Side-chain swaps in a minibinder against a PIN domain nuclease

The binder covered a patch of helices and adjoining loops where leucine, isoleucine and alanine side chains lay among exposed backbone groups, with charged residues around the rim. This surface belonged to the PIN domain nuclease of a Rhodobacterales toxin-antitoxin system.

Target sequence: MKLLLDTHIVLWALLDDPRLPAPLREAITGAEALYISSVSVWEVSIKAGLGKLEVPRDLFSRALAAGAQPLPITWEHARAVQDLPPHHADPFDRLLIAQAICEGLTLVSVDRMVRGYDVPLLAG

Starting binder, 66 residues: QLRPSVARKVMRVFIFRGGDPGSEEVLSEVRRVLREATDDPAEIEALLKREVDKARAILREIAARQ

Predicted complex (target, then binder):
Amino acid sequence: MKLLLDTHIVLWALLDDPRLPAPLREAITGAEALYISSVSVWEVSIKAGLGKLEVPRDLFSRALAAGAQPLPITWEHARAVQDLPPHHADPFDRLLIAQAICEGLTLVSVDRMVRGYDVPLLAG
Amino acid sequence: QLRPSVARKVMRVFIFRGGDPGSEEVLSEVRRVLREATDDPAEIEALLKREVDKARAILREIAARQ
């Protein structure tokens, strides 16, 4: 599978957080391709700057060493957000969902709200 | 010499488990992945040593950039 990780999954995987369900950890380890969006880097950076999140400075460097591929935000991704049903307000999650749809990726998330979207989903 | 898919899994175990690549918990998990490539115990241990060395070099390089 070619996976796009939501931001919580990125953090749990890279920080060895026990909240990451074992089946998802196994799927991430074995994935054909692993994507981390600029959306997640942006969300983490905002929260770290506000003091709401503490992350190692080498977090994303370690992601690259694990073979994660940066997925930039394109105009196509950004425009596709307008076509999503209005199920929840989190703009980071809505953009990740749009990216997964546009790029034909399987989104990895445990967020129940994501189940309401027509997006390929790996949910633990 | 590992297939790319196996080498990728091995490196992911080292990166995602954190801590010391030489820890027994991490080594046990890496051995399970290496059995995808070979059944020979001696070959597994030789590959394991080499992969641990690679992981330590990469992690040291990342830390030095901070």
């Amino acid at each position: 599978m070619k996976l796009l990780l939501d931001t919580h999954i990125v953090l749990w995987a890279l920080l060895d957080d026990p909240r990451l369900p074992a089946p998802l950890r196994e799927a991430i380890t074995g994935a054909e391709a692993l994507y981390i969006s600029s959306v997640s880097v942006w969300e983490v950076s905002i929260k770290a700057g506000l003091g709401k999140l503490e992350v190692p400075r080498d977090l994303f460097s370690r992601a690259l060493a694990a073979g994660a591929q940066p997925l930039p935000i394109t105009w196509e991704h950004a425009r596709a957000v307008q076509d999503l049903p209005p199920h929840h307000a989190d703009p980071f999650d809505r953009l990740l969902i749009a990216q997964a749809i546009c790029e034909g990726l399987t989104l990895v998330s445990v967020d129940r709200m994501v189940r309401g979207y027509d997006v390929p989903l790996l949910a633990g | 010499q590992l297939r790319p898919s196996v080498a990728r899994k091995v490196m992911r175990v080292f990166i995602f488990r954190g801590g010391d690549p030489g820890s027994e918990e991490v080594l046990s998990e890496v051995r399970r992945v290496l059995r995808e490539a070979t059944d020979d115990p001696a070959e597994i241990e030789a590959l394991l040593k080499r992969e641990v060395d690679k992981a330590r070099a990469i992690l040291r390089e990342i830390a030095a950039r901070q």

Every structure and outcome here came from computation, not experiment. In the starting model, the binder's first helix supplied most of the contacts, while the end of its third helix reached the target around D58. Each round made one or two swaps in the incumbent, the best design so far, and they were carried forward only if the variant replaced it.

Round 1 combined I15R and Q66E. Binder I15, in the first helix, had rested against target R62, A65 and A66, and the terminal Q66 against target R57 and D58. The changes were predicted to decrease affinity sharply. The variant could not be placed reliably on the target. Arginine beside target R62 and glutamate beside target D58 may each have met charge repulsion.

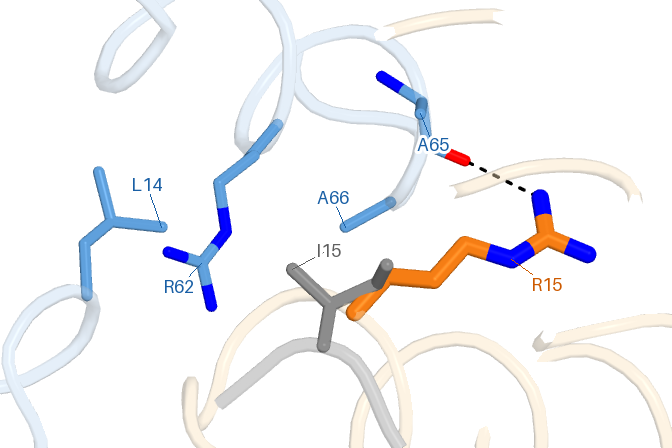
I15R near target R62, A65 and A66, with the old side chain gray, the new one orange and target residues blue. Dashes in these pictures mark polar contacts in a single prediction; the text counts only contacts that most of the models share.

Round 2 paired F16Y with Q66Y at the binder's terminus. Binder F16, in the first helix, had sat among target A13, L14, I28, L34 and A66. The variant was modelled as a far weaker binder than the incumbent, with no dependable arrangement. Burying a hydroxyl in such a nonpolar pocket could be costly, although Q66Y may have contributed.

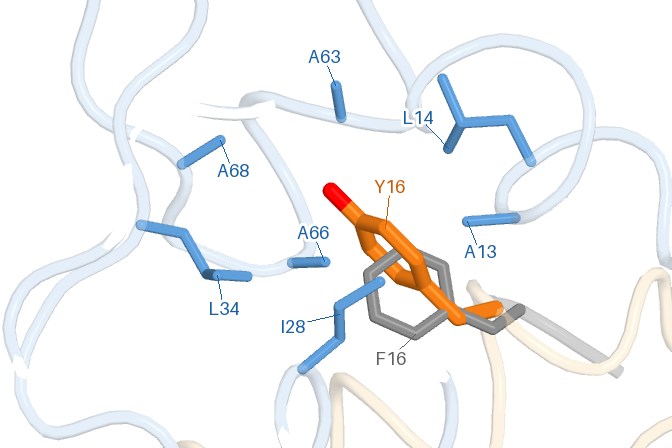
F16Y among target A13, L14, I28, L34 and A66.

Round 3 made I15V and F16A, shrinking two neighbours that had both touched target A66. The complex was expected to bind much less tightly, and its geometry was uncertain. Together the smaller side chains probably left too much nonpolar surface uncovered.

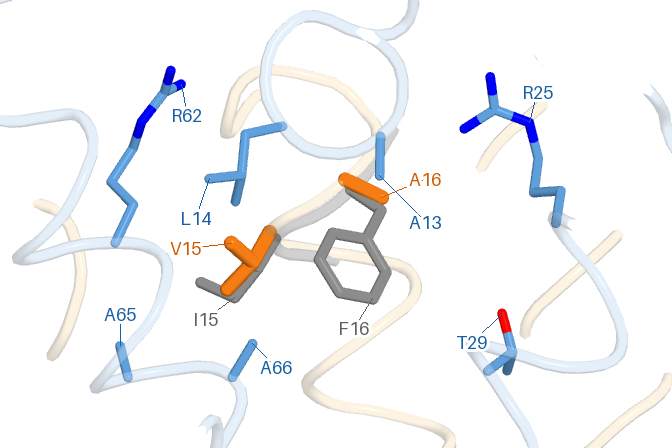
F16A and I15V beside target A13, L14, R62, A65 and A66.

Round 4 tried R12M. From the first helix, binder R12 had hydrogen-bonded to the backbone of target I28, T29, A31 and A66, while lying against target T29, L34 and A66. Affinity was estimated to be far lower than the incumbent's, and no convincing complex emerged. Methionine is long and flexible, but its side chain donates no hydrogen bonds, which likely explained the loss.

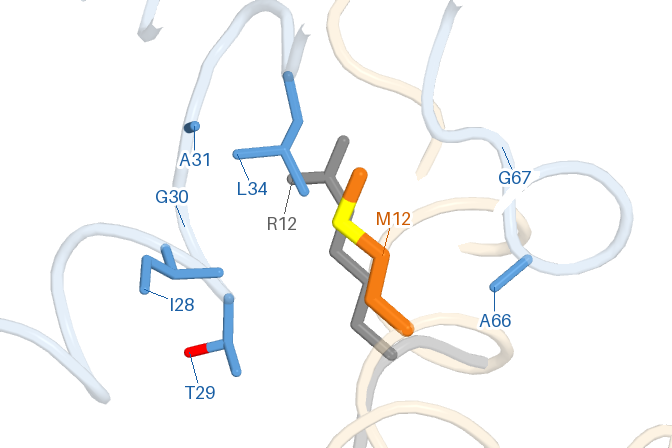
R12M with target I28, T29, A31, L34 and A66.

Round 5 introduced R8E in the first helix, where the arginine had only grazed target A31 and E32. With this swap, binding was predicted to be poorer. The glutamate settled against target G67. That contact did not explain the decline, though a negative charge near target E32 may have been unfavorable.

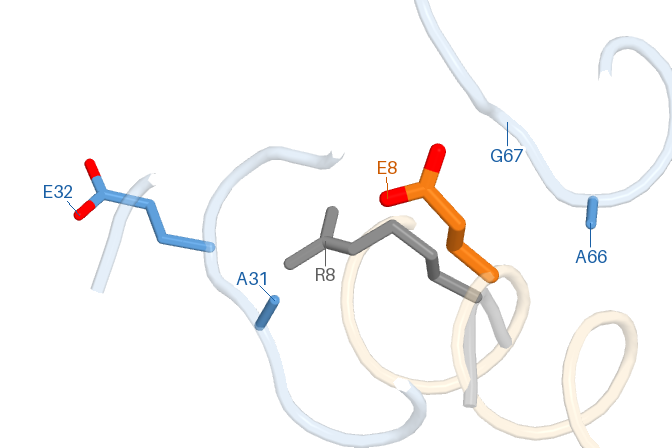
R8E near target A31, E32, A66 and G67.

Round 6 made R12E, reversing the charge of the residue that had bonded to the target backbone. The change decreased computed affinity greatly and left no trustworthy placement. Backbone carbonyl oxygens need hydrogen-bond donors, so a carboxylate was presumably a poor partner.

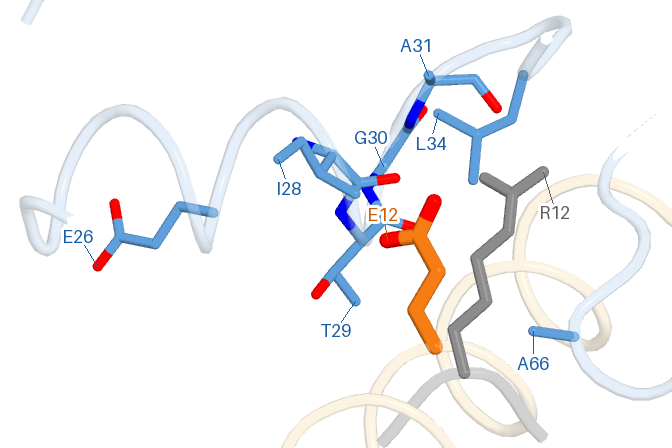
R12E laid onto the earlier design's pose, beside target I28, T29, A31 and A66.

Round 7 tried G18Q in the loop after the first helix, where glycine had made no lasting contact with the target. The variant was predicted to be a stronger binder and became the incumbent. The glutamine hydrogen-bonded to the backbone of target L14 and lay against target L15 and D16, while its own backbone bonded to that D16. It seemed to extend the interface from a previously idle position.

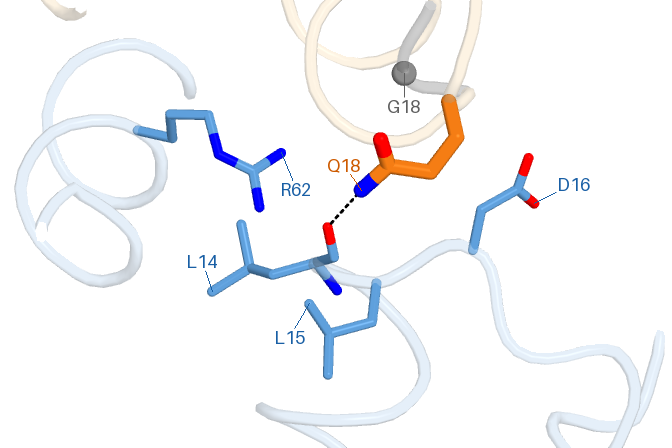
G18Q beside target L14, L15, D16 and R62.

Round 8 combined M11K and I62V. Binder M11, in the first helix, had brushed target A65, and binder I62, in the third, had leaned on target D58, S61 and R62. The modelled complex bound about as tightly as the incumbent, so neither swap was kept. Valine retained the same partners and lysine met target A66. Binder R8 also gained a hydrogen bond to the backbone of target A31, and binder K9 touched target T29, but these additions brought no evident net benefit.

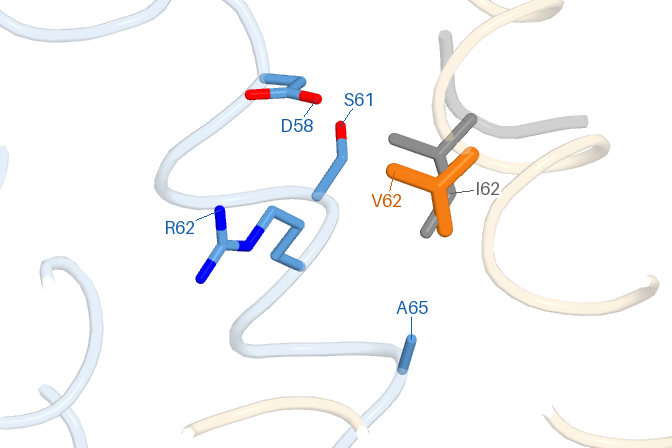
I62V against target D58, S61, R62 and A65.

Round 9 made Q18F and L48A. Binder Q18 had bonded to the backbone of target L14, whereas binder L48, in the third helix, had no regular target partner. Affinity was estimated to be lower than the incumbent's. Phenylalanine kept the contacts with target L15 and D16 and reached target R62, but lost the bond to target L14. The backbone of binder F16 gained a bond to target R25, while that of binder I15 lost one to target R62. The lost bonds may have mattered, or L48A may have loosened the binder's fold.

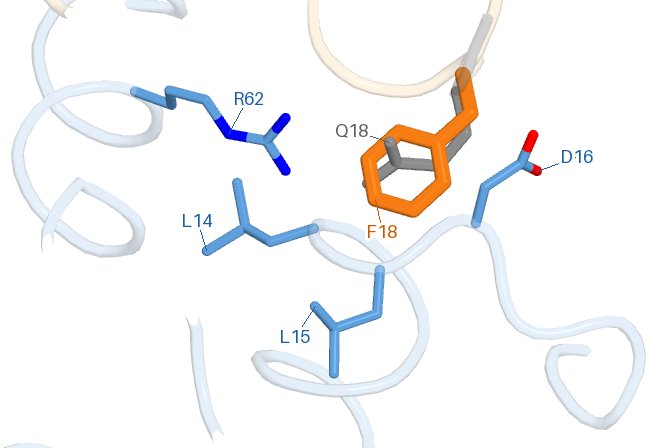
Q18F beside target L14, L15, D16 and R62.

Round 10 placed L59M and I62M in the third helix. The leucine had skimmed target R62, and the isoleucine had covered target D58, S61 and R62. Binding was expected to be poorer with these swaps. Binder M59 made no stable contact and binder M62 kept only target R62. Binder Q66 gained a hydrogen bond to target D58, but binder I15 lost its backbone bond to target R62. The flexible methionines perhaps fitted this edge less snugly.

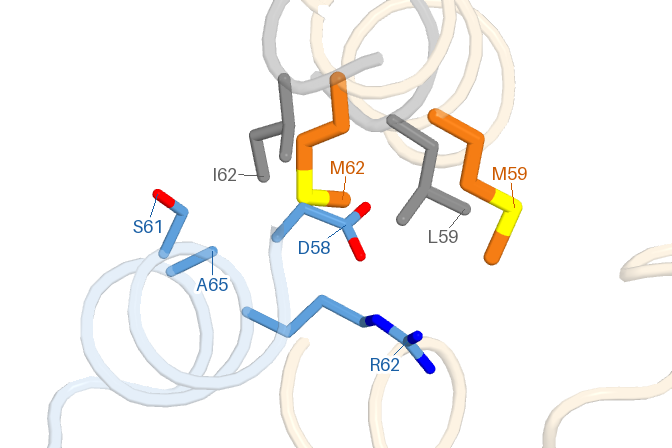
I62M and L59M near target D58, S61, R62 and A65.

Round 11 joined M11A, at a light contact with target A65, to F16Y, in the pocket of target A13, L14, I28 and A66. The pair cut predicted affinity severely, and no reliable complex was found. Tyrosine had now fared badly with different companions, casting suspicion on its hydroxyl without isolating it.

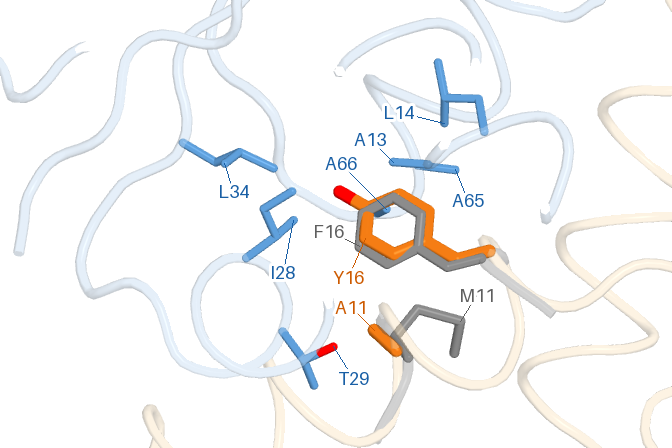
F16Y and M11A with target A13, L14, I28, A65 and A66.

Round 12 tried F16I alone in that same nonpolar pocket. The variant was computed to be a much weaker binder, with no settled position on the target. Hydrophobicity alone was apparently insufficient, and the shorter, branched isoleucine probably could not fill the space as the flat ring had.

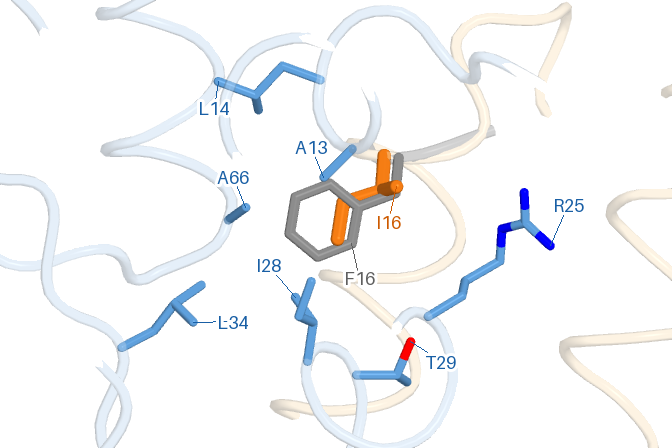
F16I among target A13, L14, I28, L34 and A66.

Round 13 combined R12M and I15V. The arginine had bonded to the target backbone, and the isoleucine had covered target R62, A65 and A66. The complex was predicted to bind far less tightly, and its contacts could not be assigned. R12M alone had been similarly damaging, so little could be learned about valine.

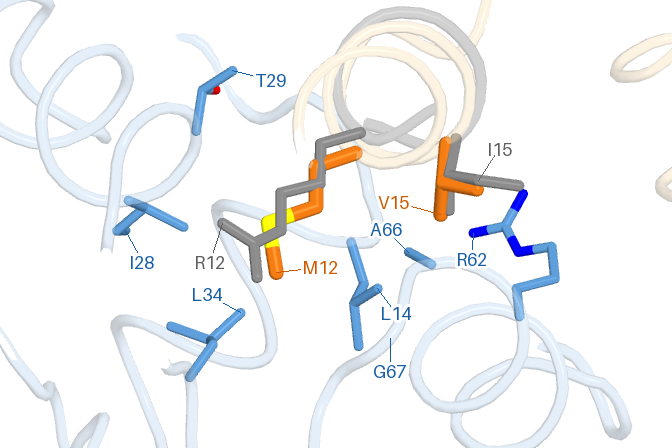
R12M and I15V near target I28, T29, R62 and A66.

Round 14 made F16Y and Q18V, altering the ring in the pocket and the loop residue bonded to target L14. Estimated affinity fell far below the incumbent's, with no credible docked structure. Valine could not supply glutamine's side-chain hydrogen bond, which may have compounded a cost from tyrosine.

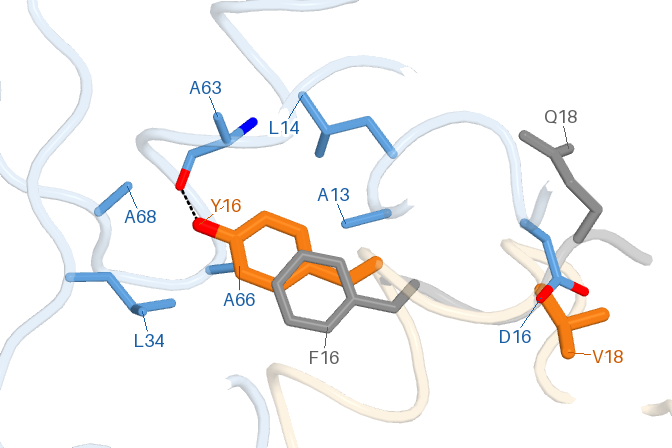
F16Y and Q18V with target A13, L14, D16, L34 and A66.

Round 15 repeated R12E, now with binder Q18 present and the arginine still bonded to target I28, T29, A31 and A66. Binding was again expected to be far poorer, and the placement was unresolved. The added loop contacts apparently could not compensate for the arginine.

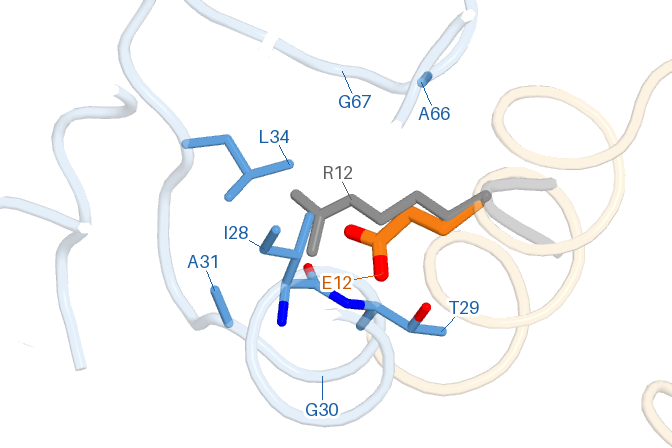
R12E superimposed on the earlier design's pose, near target I28, T29, A31 and A66.

Round 16 introduced F16R where the ring had touched target A13, L14, I28 and A66. The swap lowered modelled affinity drastically and yielded no well-defined complex. These nonpolar side chains likely offered nothing to offset burying a charge.

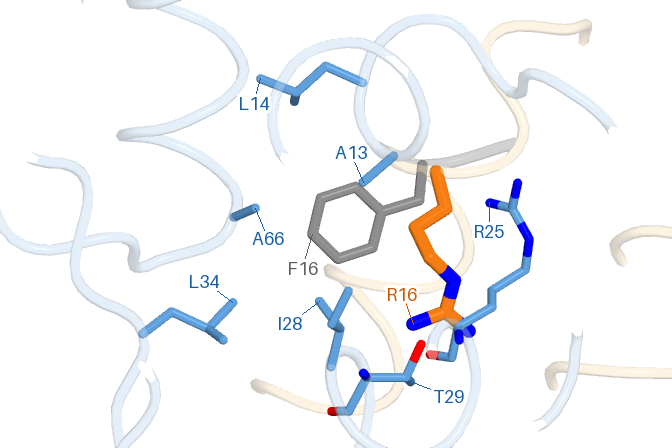
F16R laid onto the earlier design's pose, among target A13, L14, I28 and A66.

Round 17 paired R8L with G19F. Binder R8 had lightly touched target A31 and E32, and binder G19, in the loop, had no persistent contact. The variant was predicted to be a stronger binder and became the incumbent. Leucine only brushed target A66 and G67, phenylalanine found no steady partner, and binder Q18 lost its backbone bond to target D16. The contacts did not explain the gain, and neither swap could be credited separately.

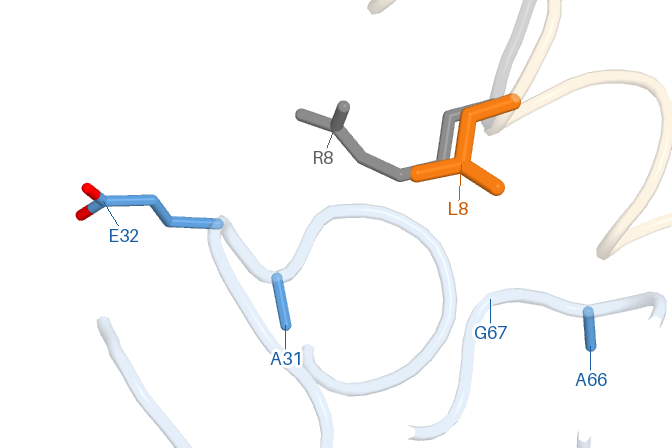
R8L near target A31, E32, A66 and G67.

Round 18 made D53P and I58V in the third helix. The aspartate had no sustained target contact, and the isoleucine had just reached target A65. The complex was computed to bind less tightly than the incumbent. Valine still grazed target A65, and binder R17 gained contact with target D16. Proline interrupts a helix's backbone hydrogen bonding, making it a plausible but unproven cause.

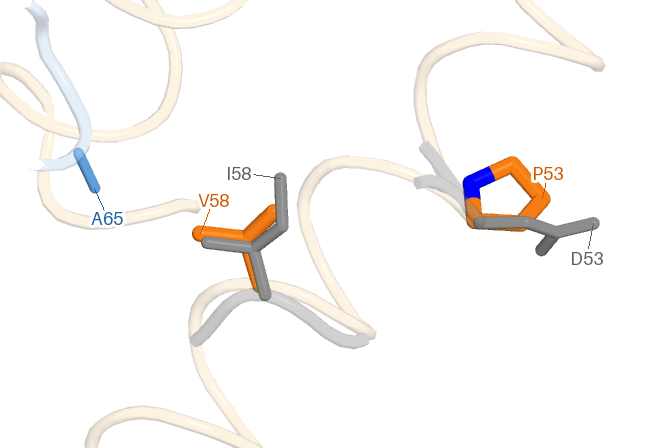
I58V and D53P with target A65.

The best design overall came from round 17. It carried R8L, G18Q and G19F and was predicted to bind far better than the starting design.

Final sequence: QLRPSVALKVMRVFIFRQFDPGSEEVLSEVRRVLREATDDPAEIEALLKREVDKARAILREIAARQ

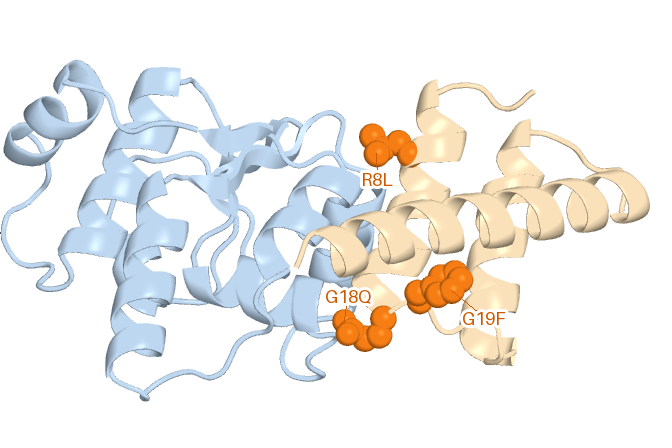
The whole final complex, with the target pale blue, the binder pale orange and side chains that differ from the start as orange spheres.

The predictions favor a binder anchored by R12, donating hydrogen bonds to the backbone of target T29, A31 and A66, and by F16, filling the pocket of target A13, L14, I28 and A66. They also favor glutamine at binder position 18, reaching the backbone of target L14. Around these, the confidently modelled final interface placed binder I15 on target R62, A65 and A66, binder R17 in a salt bridge with target D16, binder L59 on target R62, and binder I62 on target D58 and S61, though none of these positions was tested alone. Binder L8 and F19 are favored only as a pair.

The predictions argue against removing the donors at binder position 12, putting a smaller or charged side chain at 16, or placing glutamate at 8. From paired swaps, and so less firmly, they also discourage tyrosine at 16, nonpolar replacements at 18, methionines at 59 and 62, and proline within the third helix.